A phenylalanine projects from a helix of the target, a bacterial DNA-binding transcriptional regulator of the ArsR family, into the site covered by an antibody Fv.

Target sequence: MTSSEERAGQDAEARADAFFHALADRTRRDILRRVLAGEHSVSTLAERYDMSFAAVQKHVAVLERAGLLTKRRVGRQALATGDVEAVRSMSAMLTELEGIWRGRVARMDDLLAEPSGPAAITEETTTAAPTTEKD

Starting antibody: VH: QVQLVQSGAEVKKPGASVKVSCKGSGYTFTDYIMHWVRQAPGQRLEWIGEIQPGEGGAKYNQKFKGRVTLTVDISASTAYMELSSLRSEDTAVYYCARGSNKIEPGQIDIWGQGTLVTVSS VL: DVVMTQSPLSLPVTPGEPASISCRSSQSLLGSDGNTFFNWYLQKPGQSPQLLIYGASNRASGVPDRFSGSGSGTDFTLKISRVEAEDVGVYYCMQEGLIPDTFGQGTKVEIK

Predicted structure:
């Protein structure tokens, strides 16, 4: 593995860490939900929560640092909008993890579906198996 | 330079109301949250509430149960705290303090000079 | 409400000597991202409070480097490496992450 590939792998892990860290908080998940549904000023977002303006502002900053929302200045306000591509990227990461399991399940299905020889191969089975799980 | 200049000392009777003003200068008034804090003689500092000038609103310490109202006059760069149904235990120095910038995270950093409110019969 | 408890409440010091003030919160002030909404203020005699330390460990602009803050979670410390006469006053810890914002009792630092 080259130094460039090592750096790229480390950067991808850092991005994943940032995403999961940002969403490990109930308030931040609620904020993200709102800014995906529409554009909100940070001022009006802060009114939704029973915490200080400064605390809400830091939650927004965590989401922004993780790439889950963007802010733009409009006059003297910051307007926050959820980043759909960041959400899709996170969904893709989760799908990749599930894909590992699906590949394992598919290989098991192939083994169970093959009309194999008589090898009492399956007898260890009384584990069946339950099972006749095929039914 | 950033300054918060408060109105002068007040003497009130129990049951009356008081309205303390706080004029900000040397910065853009609507960019920052304004806090109110009081300190009774020999007691710790006590947070009353915060208000966003312009868009947004106020948040209050529930201890005051609707006796306090925070407002602003943007054209005068002035914040107000009104405390009603005064009691003798409301005797304190009342401070305004500038808090977080609305754009970037911050903290309470600049305080007014304080306004002594004395509640006595 | 988060209760902030300072120790000691009175701290007579000799100029040139170190001083240390502790503050404990009744619940953790550590945010999920490691941010801490914890500040130290100094109220010199006859003056308003002034910010010394924010975020538990960051010196405010213009604050001498003899002041340092540390701690996380529930236990916080302000240290003055060498006390000077101008450092007298009442020191307050404060949290501003949970409404209502709350302050410690204050620690009165005075010259012996």
């Amino acid at each position: 593995m080259t130094s460039s590939e090592e750096r790229a792998g480390q950067d991808a892990e850092a991005r994943a860490d940032a995403f999961f860290h940002a969403l490990a908080d109930r308030t931040r998940r609620d904020i993200l939900r709102r800014v995906l549904a529409g554009e909100h000023s940070v001022s009006t977002l802060a009114e939704r929560y029973d915490m200080s303006f400064a605390a809400v502002q830091k939650h927004v900053a965590v989401l922004e640092r993780a790439g889950l929302l963007t802010k733009r200045r409009v006059g003297r306000q910051a307007l926050a909008t959820g980043d759909v591509e960041a959400v899709r990227s996170m969904s893709a990461m989760l799908t990749e993890l599930e894909g590992i399991w699906r590949g394992r399940v598919a290989r098991m299905d192939d083994l169970l579906a093959e009309p194999s020889g008589p090898a009492a191969i399956t007898e260890e089975t009384t584990t069946a198996a339950p099972t006749t799980e095929k039914d | 330079q950033v300054q918060l200049v408060q109105s002068g000392a007040e003497v009130k009777k129990p049951g009356a109301s008081v309205k303390v003003s706080c004029k900000g200068s040397g910065y853009t008034f609507t960019d920052y949250i304004m806090h109110w804090v009081r300190q009774a003689p020999g007691q710790r500092l006590e947070w009353i509430g915060e208000i966003q000038p312009g868009e947004g609103g106020a948040k209050y310490n529930q201890k005051f149960k609707g006796r306090v109202t925070l407002t602003v006059d943007i054209s005068a760069s002035t914040a107000y705290m009104e405390l009603s149904s005064l009691r003798s235990e409301d005797t304190a120095v009342y401070y305004c303090a500038r808090g977080s910038n609305k754009i970037e995270p911050g903290q309470i950093d600049i305080w007014g000079q304080g306004t002594l409110v004395t509640v006595s019969s | 409400d988060v209760v902030m408890t300072q120790s000691p409440l009175s701290l007579p010091v000799t100029p040139g000597e170190p001083a240390s003030i502790s503050c404990r919160s009744s619940q953790s002030l550590l945010g999920s991202d490691g941010n801490t909404f914890f500040n130290w203020y100094l109220q010199k005699p006859g003056q308003s409070p002034q910010l010394l330390i924010y975020g538990a460990s960051n010196r405010a602009s213009g604050v001498p480097d003899r002041f340092s803050g540390s701690g996380s979670g529930t236990d916080f410390t302000l240290k003055i490496s060498r006390v000077e006469a101008e450092d007298v006053g009442v020191y307050y810890c404060m949290q501003e992450g949970l409404i209502p914002d709350t302050f410690g009792q204050g620690t009165k630092v005075e010259i012996k």

All structures and binding effects described here are predicted by a model, and none is an experimental finding. Numbering runs sequentially along each chain. Antibody residues are marked heavy or light, and all others belong to the target. Each trial is compared with the parent sequence, the best design up to that point.

## Trial 1: Heavy 50 and 105

What happens on mutating heavy glutamate 50 to tyrosine in CDR-H2 and heavy proline 105 to glutamate in CDR-H3?

Result: The pair is computed to be strongly unfavorable and is dropped. In the parent sequence, heavy Glu50 hydrogen-bonds to the backbone of target Phe53, and heavy Pro105 rests against Gln57 and Lys58. The variant cannot be placed reliably, and neither mutation can be blamed individually.

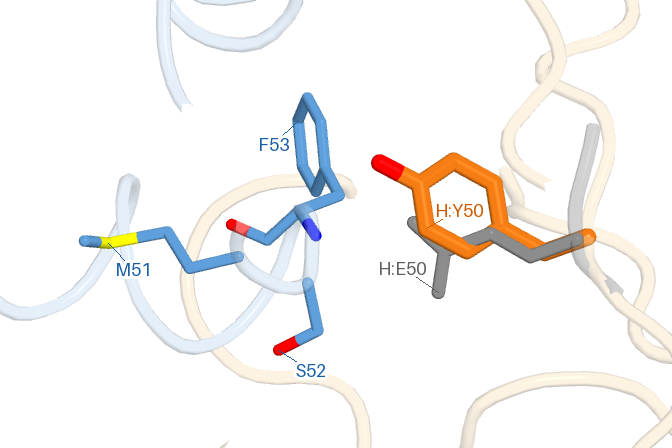
Heavy glutamate 50 (gray) to tyrosine (orange), overlaid on the parent pose, with target Met51, Ser52 and Phe53 in blue. Dashes in these pictures mark polar contacts in a single prediction; the discussion ignores those that don't recur across predictions.

## Trial 2: Heavy 52

How does heavy glutamine 52 to leucine, in CDR-H2, fare?

Result: It is computed to be favorable and joins the parent sequence. Glutamine hydrogen-bonds to target Ser43 and touches Phe53. Leucine gives up the hydrogen bonds but contacts both residues and Val42, suggesting that this patch suits a nonpolar side chain. Elsewhere, heavy Ile33, Glu50 and Glu55 gain contacts, while CDR-H3 loses backbone hydrogen bonds to Gln57.

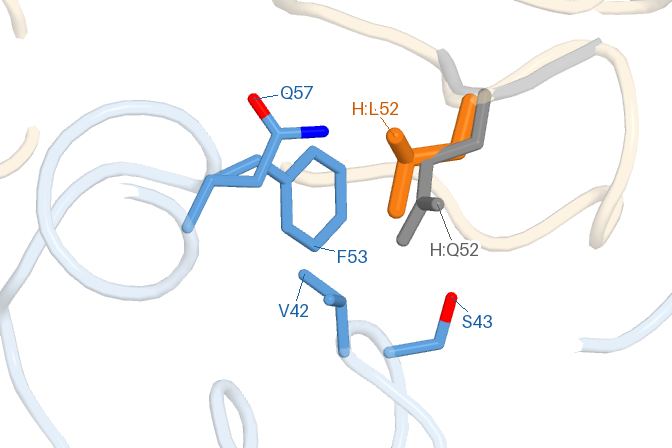
Heavy glutamine 52 to leucine, overlaid in the new pose, with target Val42, Ser43 and Phe53.

## Trial 3: Heavy 57 and light 33

What follows from heavy glycine 57 to aspartate in CDR-H2, with light aspartate 33 to asparagine in CDR-L1?

Result: Together they are computed to be highly unfavorable, so the parent sequence stays. Heavy Gly57 grazes target Ser43 and Phe53, and light Asp33 lies against His21. Crowding at the former or lost charge at the latter could be responsible, but no dependable structure emerges to decide.

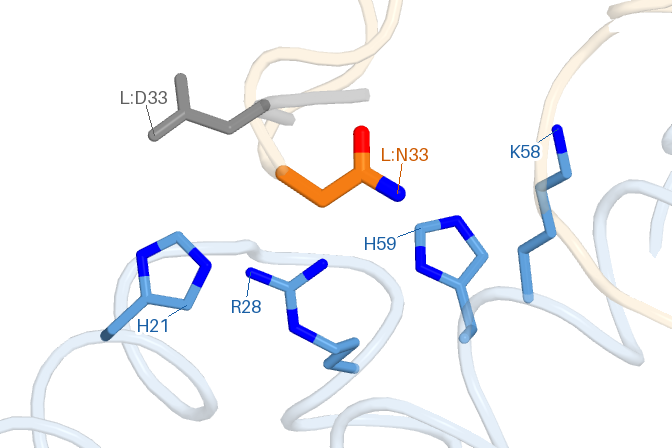
Light aspartate 33 to asparagine, overlaid on the parent pose, near target His21, Arg28 and Lys58.

## Trial 4: Light 33

What does light aspartate 33 to phenylalanine do alone?

Result: This mutation is computed to be strongly unfavorable and is discarded. Aspartate contacts target His21, whereas the variant's placement is uncertain. A bulky, uncharged ring plausibly fits poorly near the positive Arg28 and Lys58.

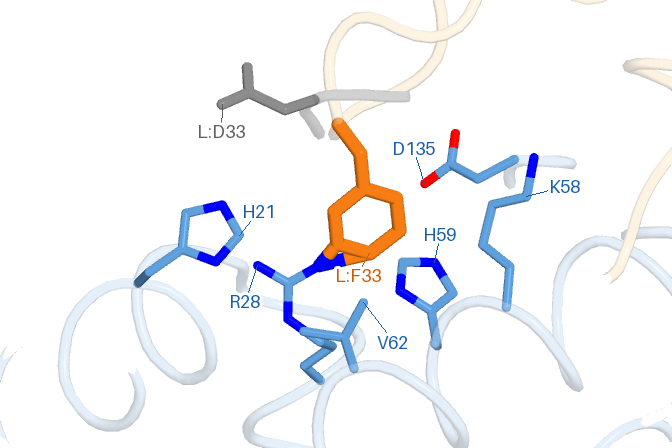
Light aspartate 33 to phenylalanine, with target His21, Arg28, Lys58 and Val62.

## Trial 5: Light 37 and 99

How do light phenylalanine 37 to isoleucine (CDR-L1) and light isoleucine 99 to histidine (CDR-L3) perform together?

Result: The combination is computed to be unfavorable and is not kept. Light Ile37 still reaches target Lys58 but misses Ala55. Light His99 stays against Met51 and Ser52 but loses Asp50, including a hydrogen bond between backbones. Heavy Ser100 also loses its bond to Gln57. Any of these losses could contribute.

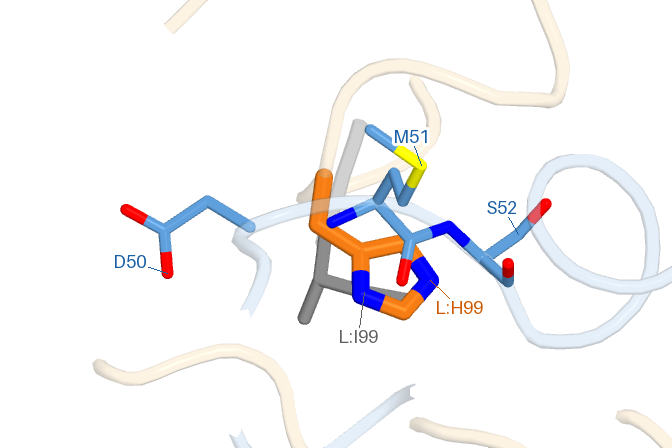
Light isoleucine 99 to histidine, beside target Asp50, Met51 and Ser52.

## Trial 6: Heavy 100

What is the effect of heavy serine 100 to isoleucine in CDR-H3?

Result: Isoleucine is computed to be unfavorable by a wide margin, and serine stays. Serine sits against target Ala54 and hydrogen-bonds to Gln57. The variant has no trustworthy pose, so extra bulk and the missing hydroxyl remain only possible causes.

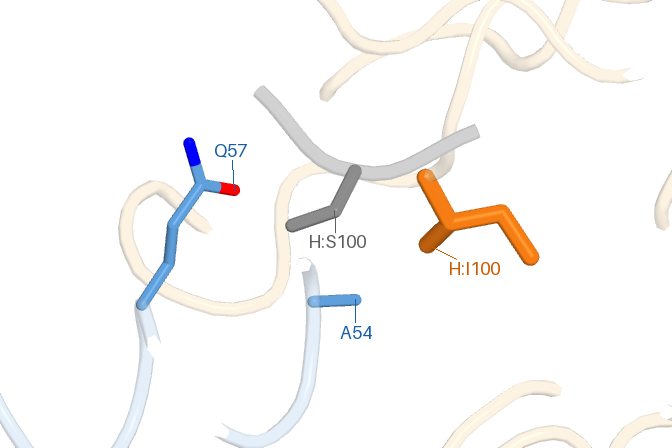
Heavy serine 100 to isoleucine, with target Ala54 and Gln57.

## Trial 7: Light 98

How does light leucine 98 to isoleucine, in CDR-L3, compare?

Result: The swap is computed to be roughly neutral and is not adopted. Leucine only brushes target Asp50 and Met51, and isoleucine brushes Asp50. Similar side chains at so marginal a contact probably have little to gain or lose.

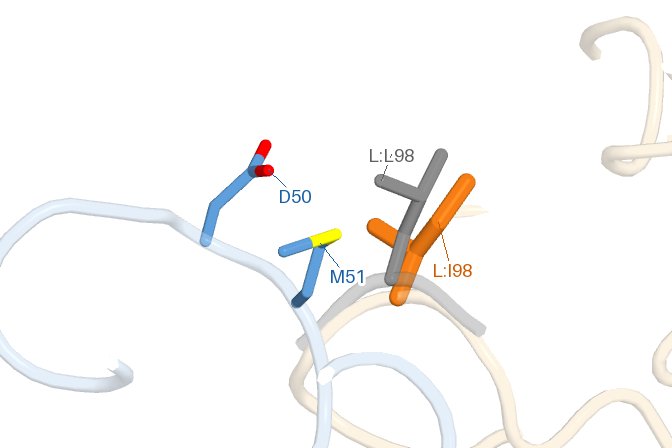
Light leucine 98 to isoleucine, near target Asp50 and Met51.

## Trial 8: Heavy 105 and light 35

What comes of heavy proline 105 to phenylalanine in CDR-H3, plus light asparagine 35 to aspartate in CDR-L1?

Result: The pair is computed to be favorable, and both mutations carry forward. Light Asp35 turns a faint contact with target Lys58 into a salt bridge, while light Asp33 gains a bridge to Lys58 and a hydrogen bond to His21. Heavy Phe105 loses proline's contacts with Gln57, Lys58 and Ala61, and heavy Ser100 loses Ala54 and Gln57. Charge pairing seems the likelier benefit, though this trial cannot separate the mutations.

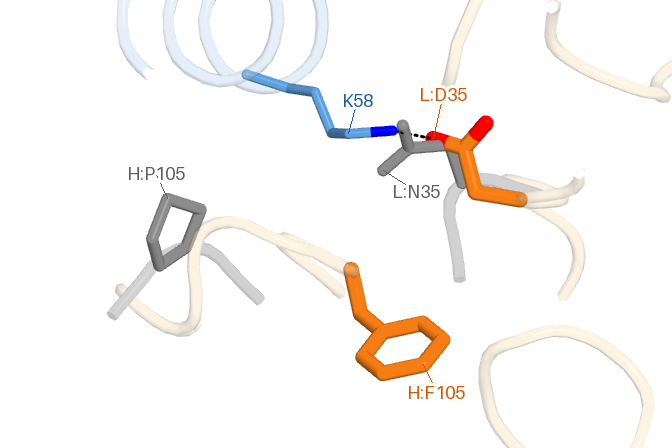
Heavy proline 105 to phenylalanine and light asparagine 35 to aspartate, overlaid in the new pose, with target Lys58.

## Trial 9: Heavy 55 and light 32

What about heavy glutamate 55 to phenylalanine (CDR-H2) with light serine 32 to tyrosine (CDR-L1)?

Result: This variant is computed to be strongly unfavorable and is set aside. Heavy Glu55 hydrogen-bonds to target Ser41 and Ser43, and light Ser32 to Asp25. Large rings could disrupt either polar site, but the model finds no convincing arrangement to show which.

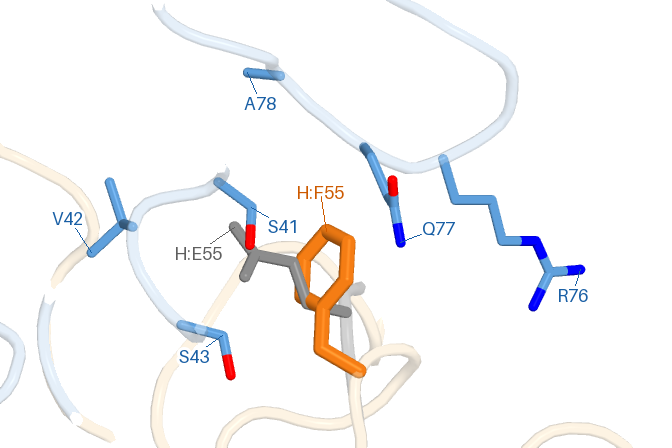
Heavy glutamate 55 to phenylalanine, near target Ser41, Ser43 and Gln77.

## Trial 10: Heavy 104 and light 33

How does heavy glutamate 104 to tyrosine (CDR-H3) fare alongside light aspartate 33 to tyrosine (CDR-L1)?

Result: The parent sequence stands, as the pair is computed to be highly unfavorable. Heavy Glu104 only skims target Lys58, but light Asp33 now bridges Arg28 and Lys58 and hydrogen-bonds to His21. Tyrosine cannot form those salt bridges, a plausible cause that remains unconfirmed given the second mutation and an unresolved pose.

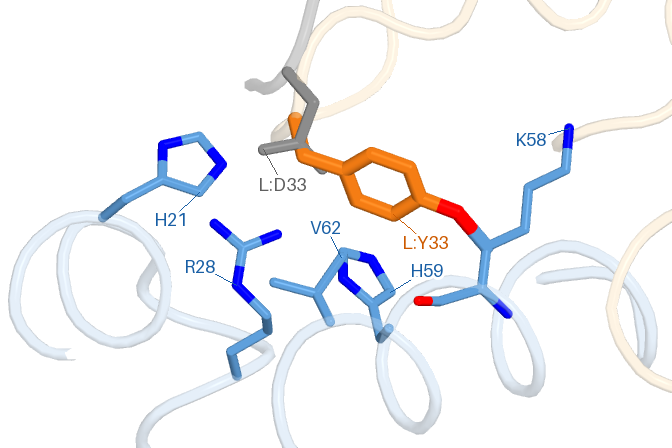
Light aspartate 33 to tyrosine, with target His21, Arg28 and Lys58.

## Trial 11: Light 37

What does light phenylalanine 37 to leucine do in CDR-L1?

Result: Leucine is computed to be unfavorable, so phenylalanine remains. The ring covers target Ala54 and Ala55, while leucine reaches only Ala55. These small residues appear to suit a broad partner, consistent with trial 5.

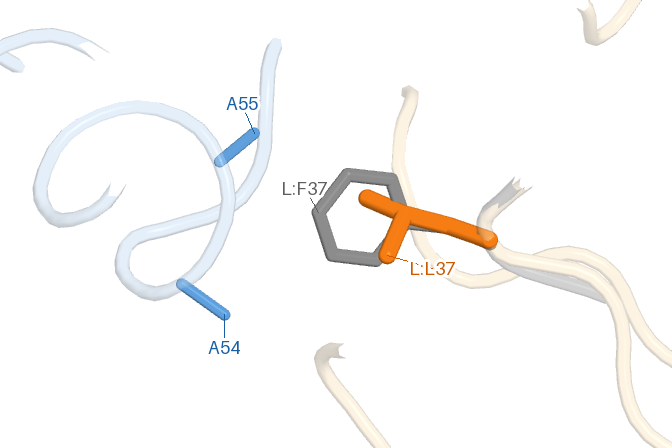
Light phenylalanine 37 to leucine, beside target Ala54 and Ala55.

## Trial 12: Heavy 57

What is the outcome of heavy glycine 57 to leucine in CDR-H2?

Result: It is computed to be strongly unfavorable and is dropped. Leucine presses against target Ser43, Glu47 and Phe53, where glycine makes scant contact. However, heavy Leu52 loses Val42, and heavy Glu55 loses hydrogen bonds to Ser41 and the Ser43 backbone. The added side chain seems to displace more valuable neighbors.

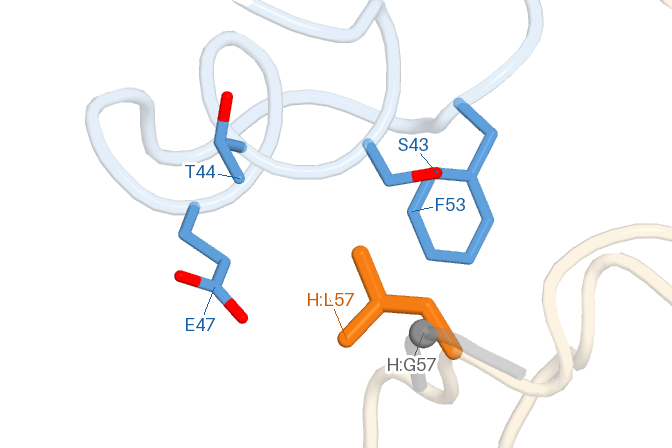
Heavy glycine 57 to leucine, with target Ser43, Glu47 and Phe53.

## Trial 13: Light 31

How does light glycine 31 to aspartate, in CDR-L1, perform?

Result: Computed to be favorable, it enters the parent sequence. Glycine has no lasting target contact, whereas aspartate forms a salt bridge with Lys58. That lysine apparently accommodates another carboxylate beside light Asp33 and Asp35.

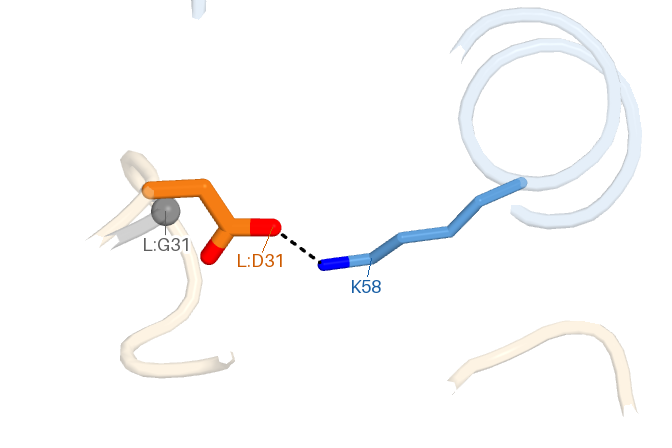
Light glycine 31 to aspartate, with target Lys58.

## Trial 14: Heavy 105

What happens on reverting heavy phenylalanine 105 to proline in CDR-H3?

Result: The reversal is computed to be about neutral, and phenylalanine stays. Neither residue holds a steady target contact. Heavy Asn101 gains contact with Gln57 as heavy Ile103 loses Lys58. This points to light Asp35 as the likely source of the gain in trial 8.

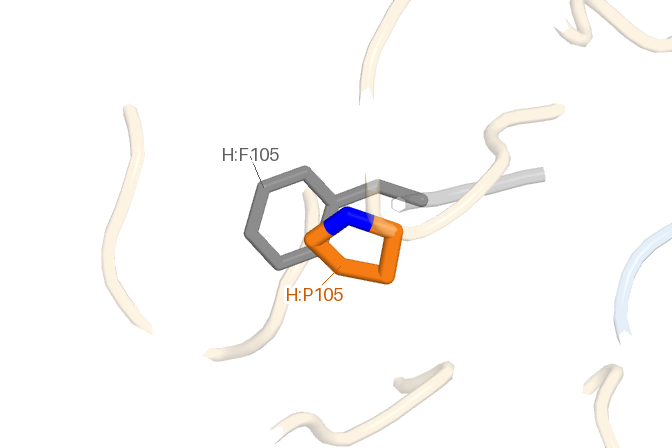
Heavy phenylalanine 105 to proline, with no target residue close enough to draw.

## Trial 15: Heavy 103

What follows from heavy isoleucine 103 to aspartate in CDR-H3?

Result: The computed effect is negligible, and the parent sequence is retained. Isoleucine lies against target Lys58 and Ala61, while aspartate makes no persistent contact. Those contacts seem dispensable, and an added negative charge appears to help only where it finds a partner.

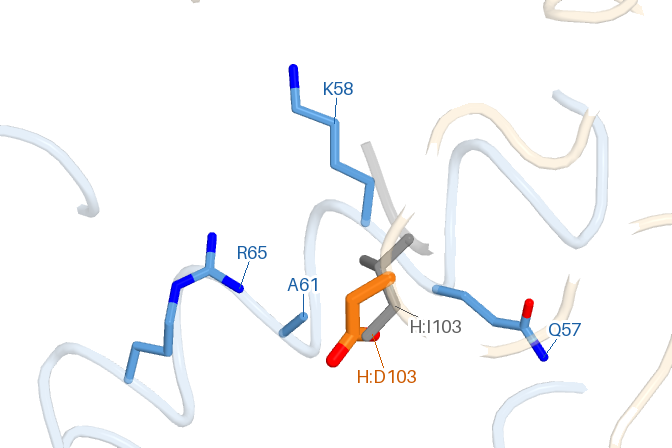
Heavy isoleucine 103 to aspartate, with target Gln57, Lys58, Ala61 and Arg65.

## What the target favors

The best design differs from the start by heavy Leu52 and Phe105 and light Asp31 and Asp35. It is computed to be far more favorable, with moderate confidence in its predicted interface.

Final sequence: VH: QVQLVQSGAEVKKPGASVKVSCKGSGYTFTDYIMHWVRQAPGQRLEWIGEILPGEGGAKYNQKFKGRVTLTVDISASTAYMELSSLRSEDTAVYYCARGSNKIEFGQIDIWGQGTLVTVSS VL: DVVMTQSPLSLPVTPGEPASISCRSSQSLLDSDGDTFFNWYLQKPGQSPQLLIYGASNRASGVPDRFSGSGSGTDFTLKISRVEAEDVGVYYCMQEGLIPDTFGQGTKVEIK

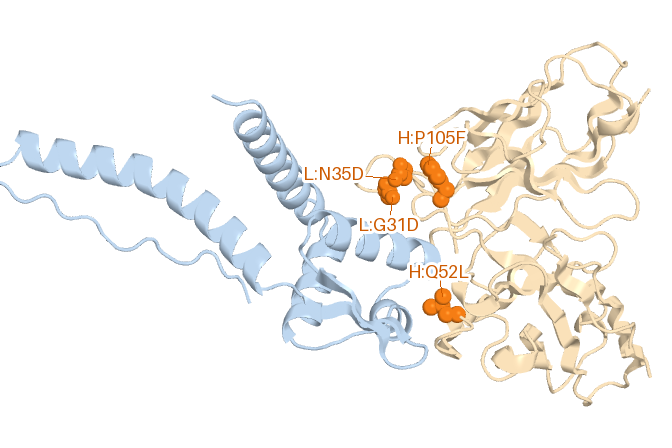
The final complex, with the target pale blue, the antibody pale orange and side chains differing from the start as orange spheres.

The predictions favor an acidic CDR-L1, with light Asp31, Asp33 and Asp35 surrounding target Lys58, and light Asp33 also reaching His21 and Arg28. They favor nonpolar heavy Leu52 against Val42 and Phe53, and aromatic light Phe37 over Ala54 and Ala55.

Heavy Glu50 and Glu55 and light Ser32 supply modelled hydrogen bonds, and light Ile99 lies along target Asp50 to Ser52. Keeping them looks prudent, although each is mutated only in a pair.

The predictions argue against bulk at heavy 57 and 100, aromatic rings at light 33 and smaller aliphatic residues at light 37. Light 98 and heavy 103 and 105 tolerate the single mutations tried.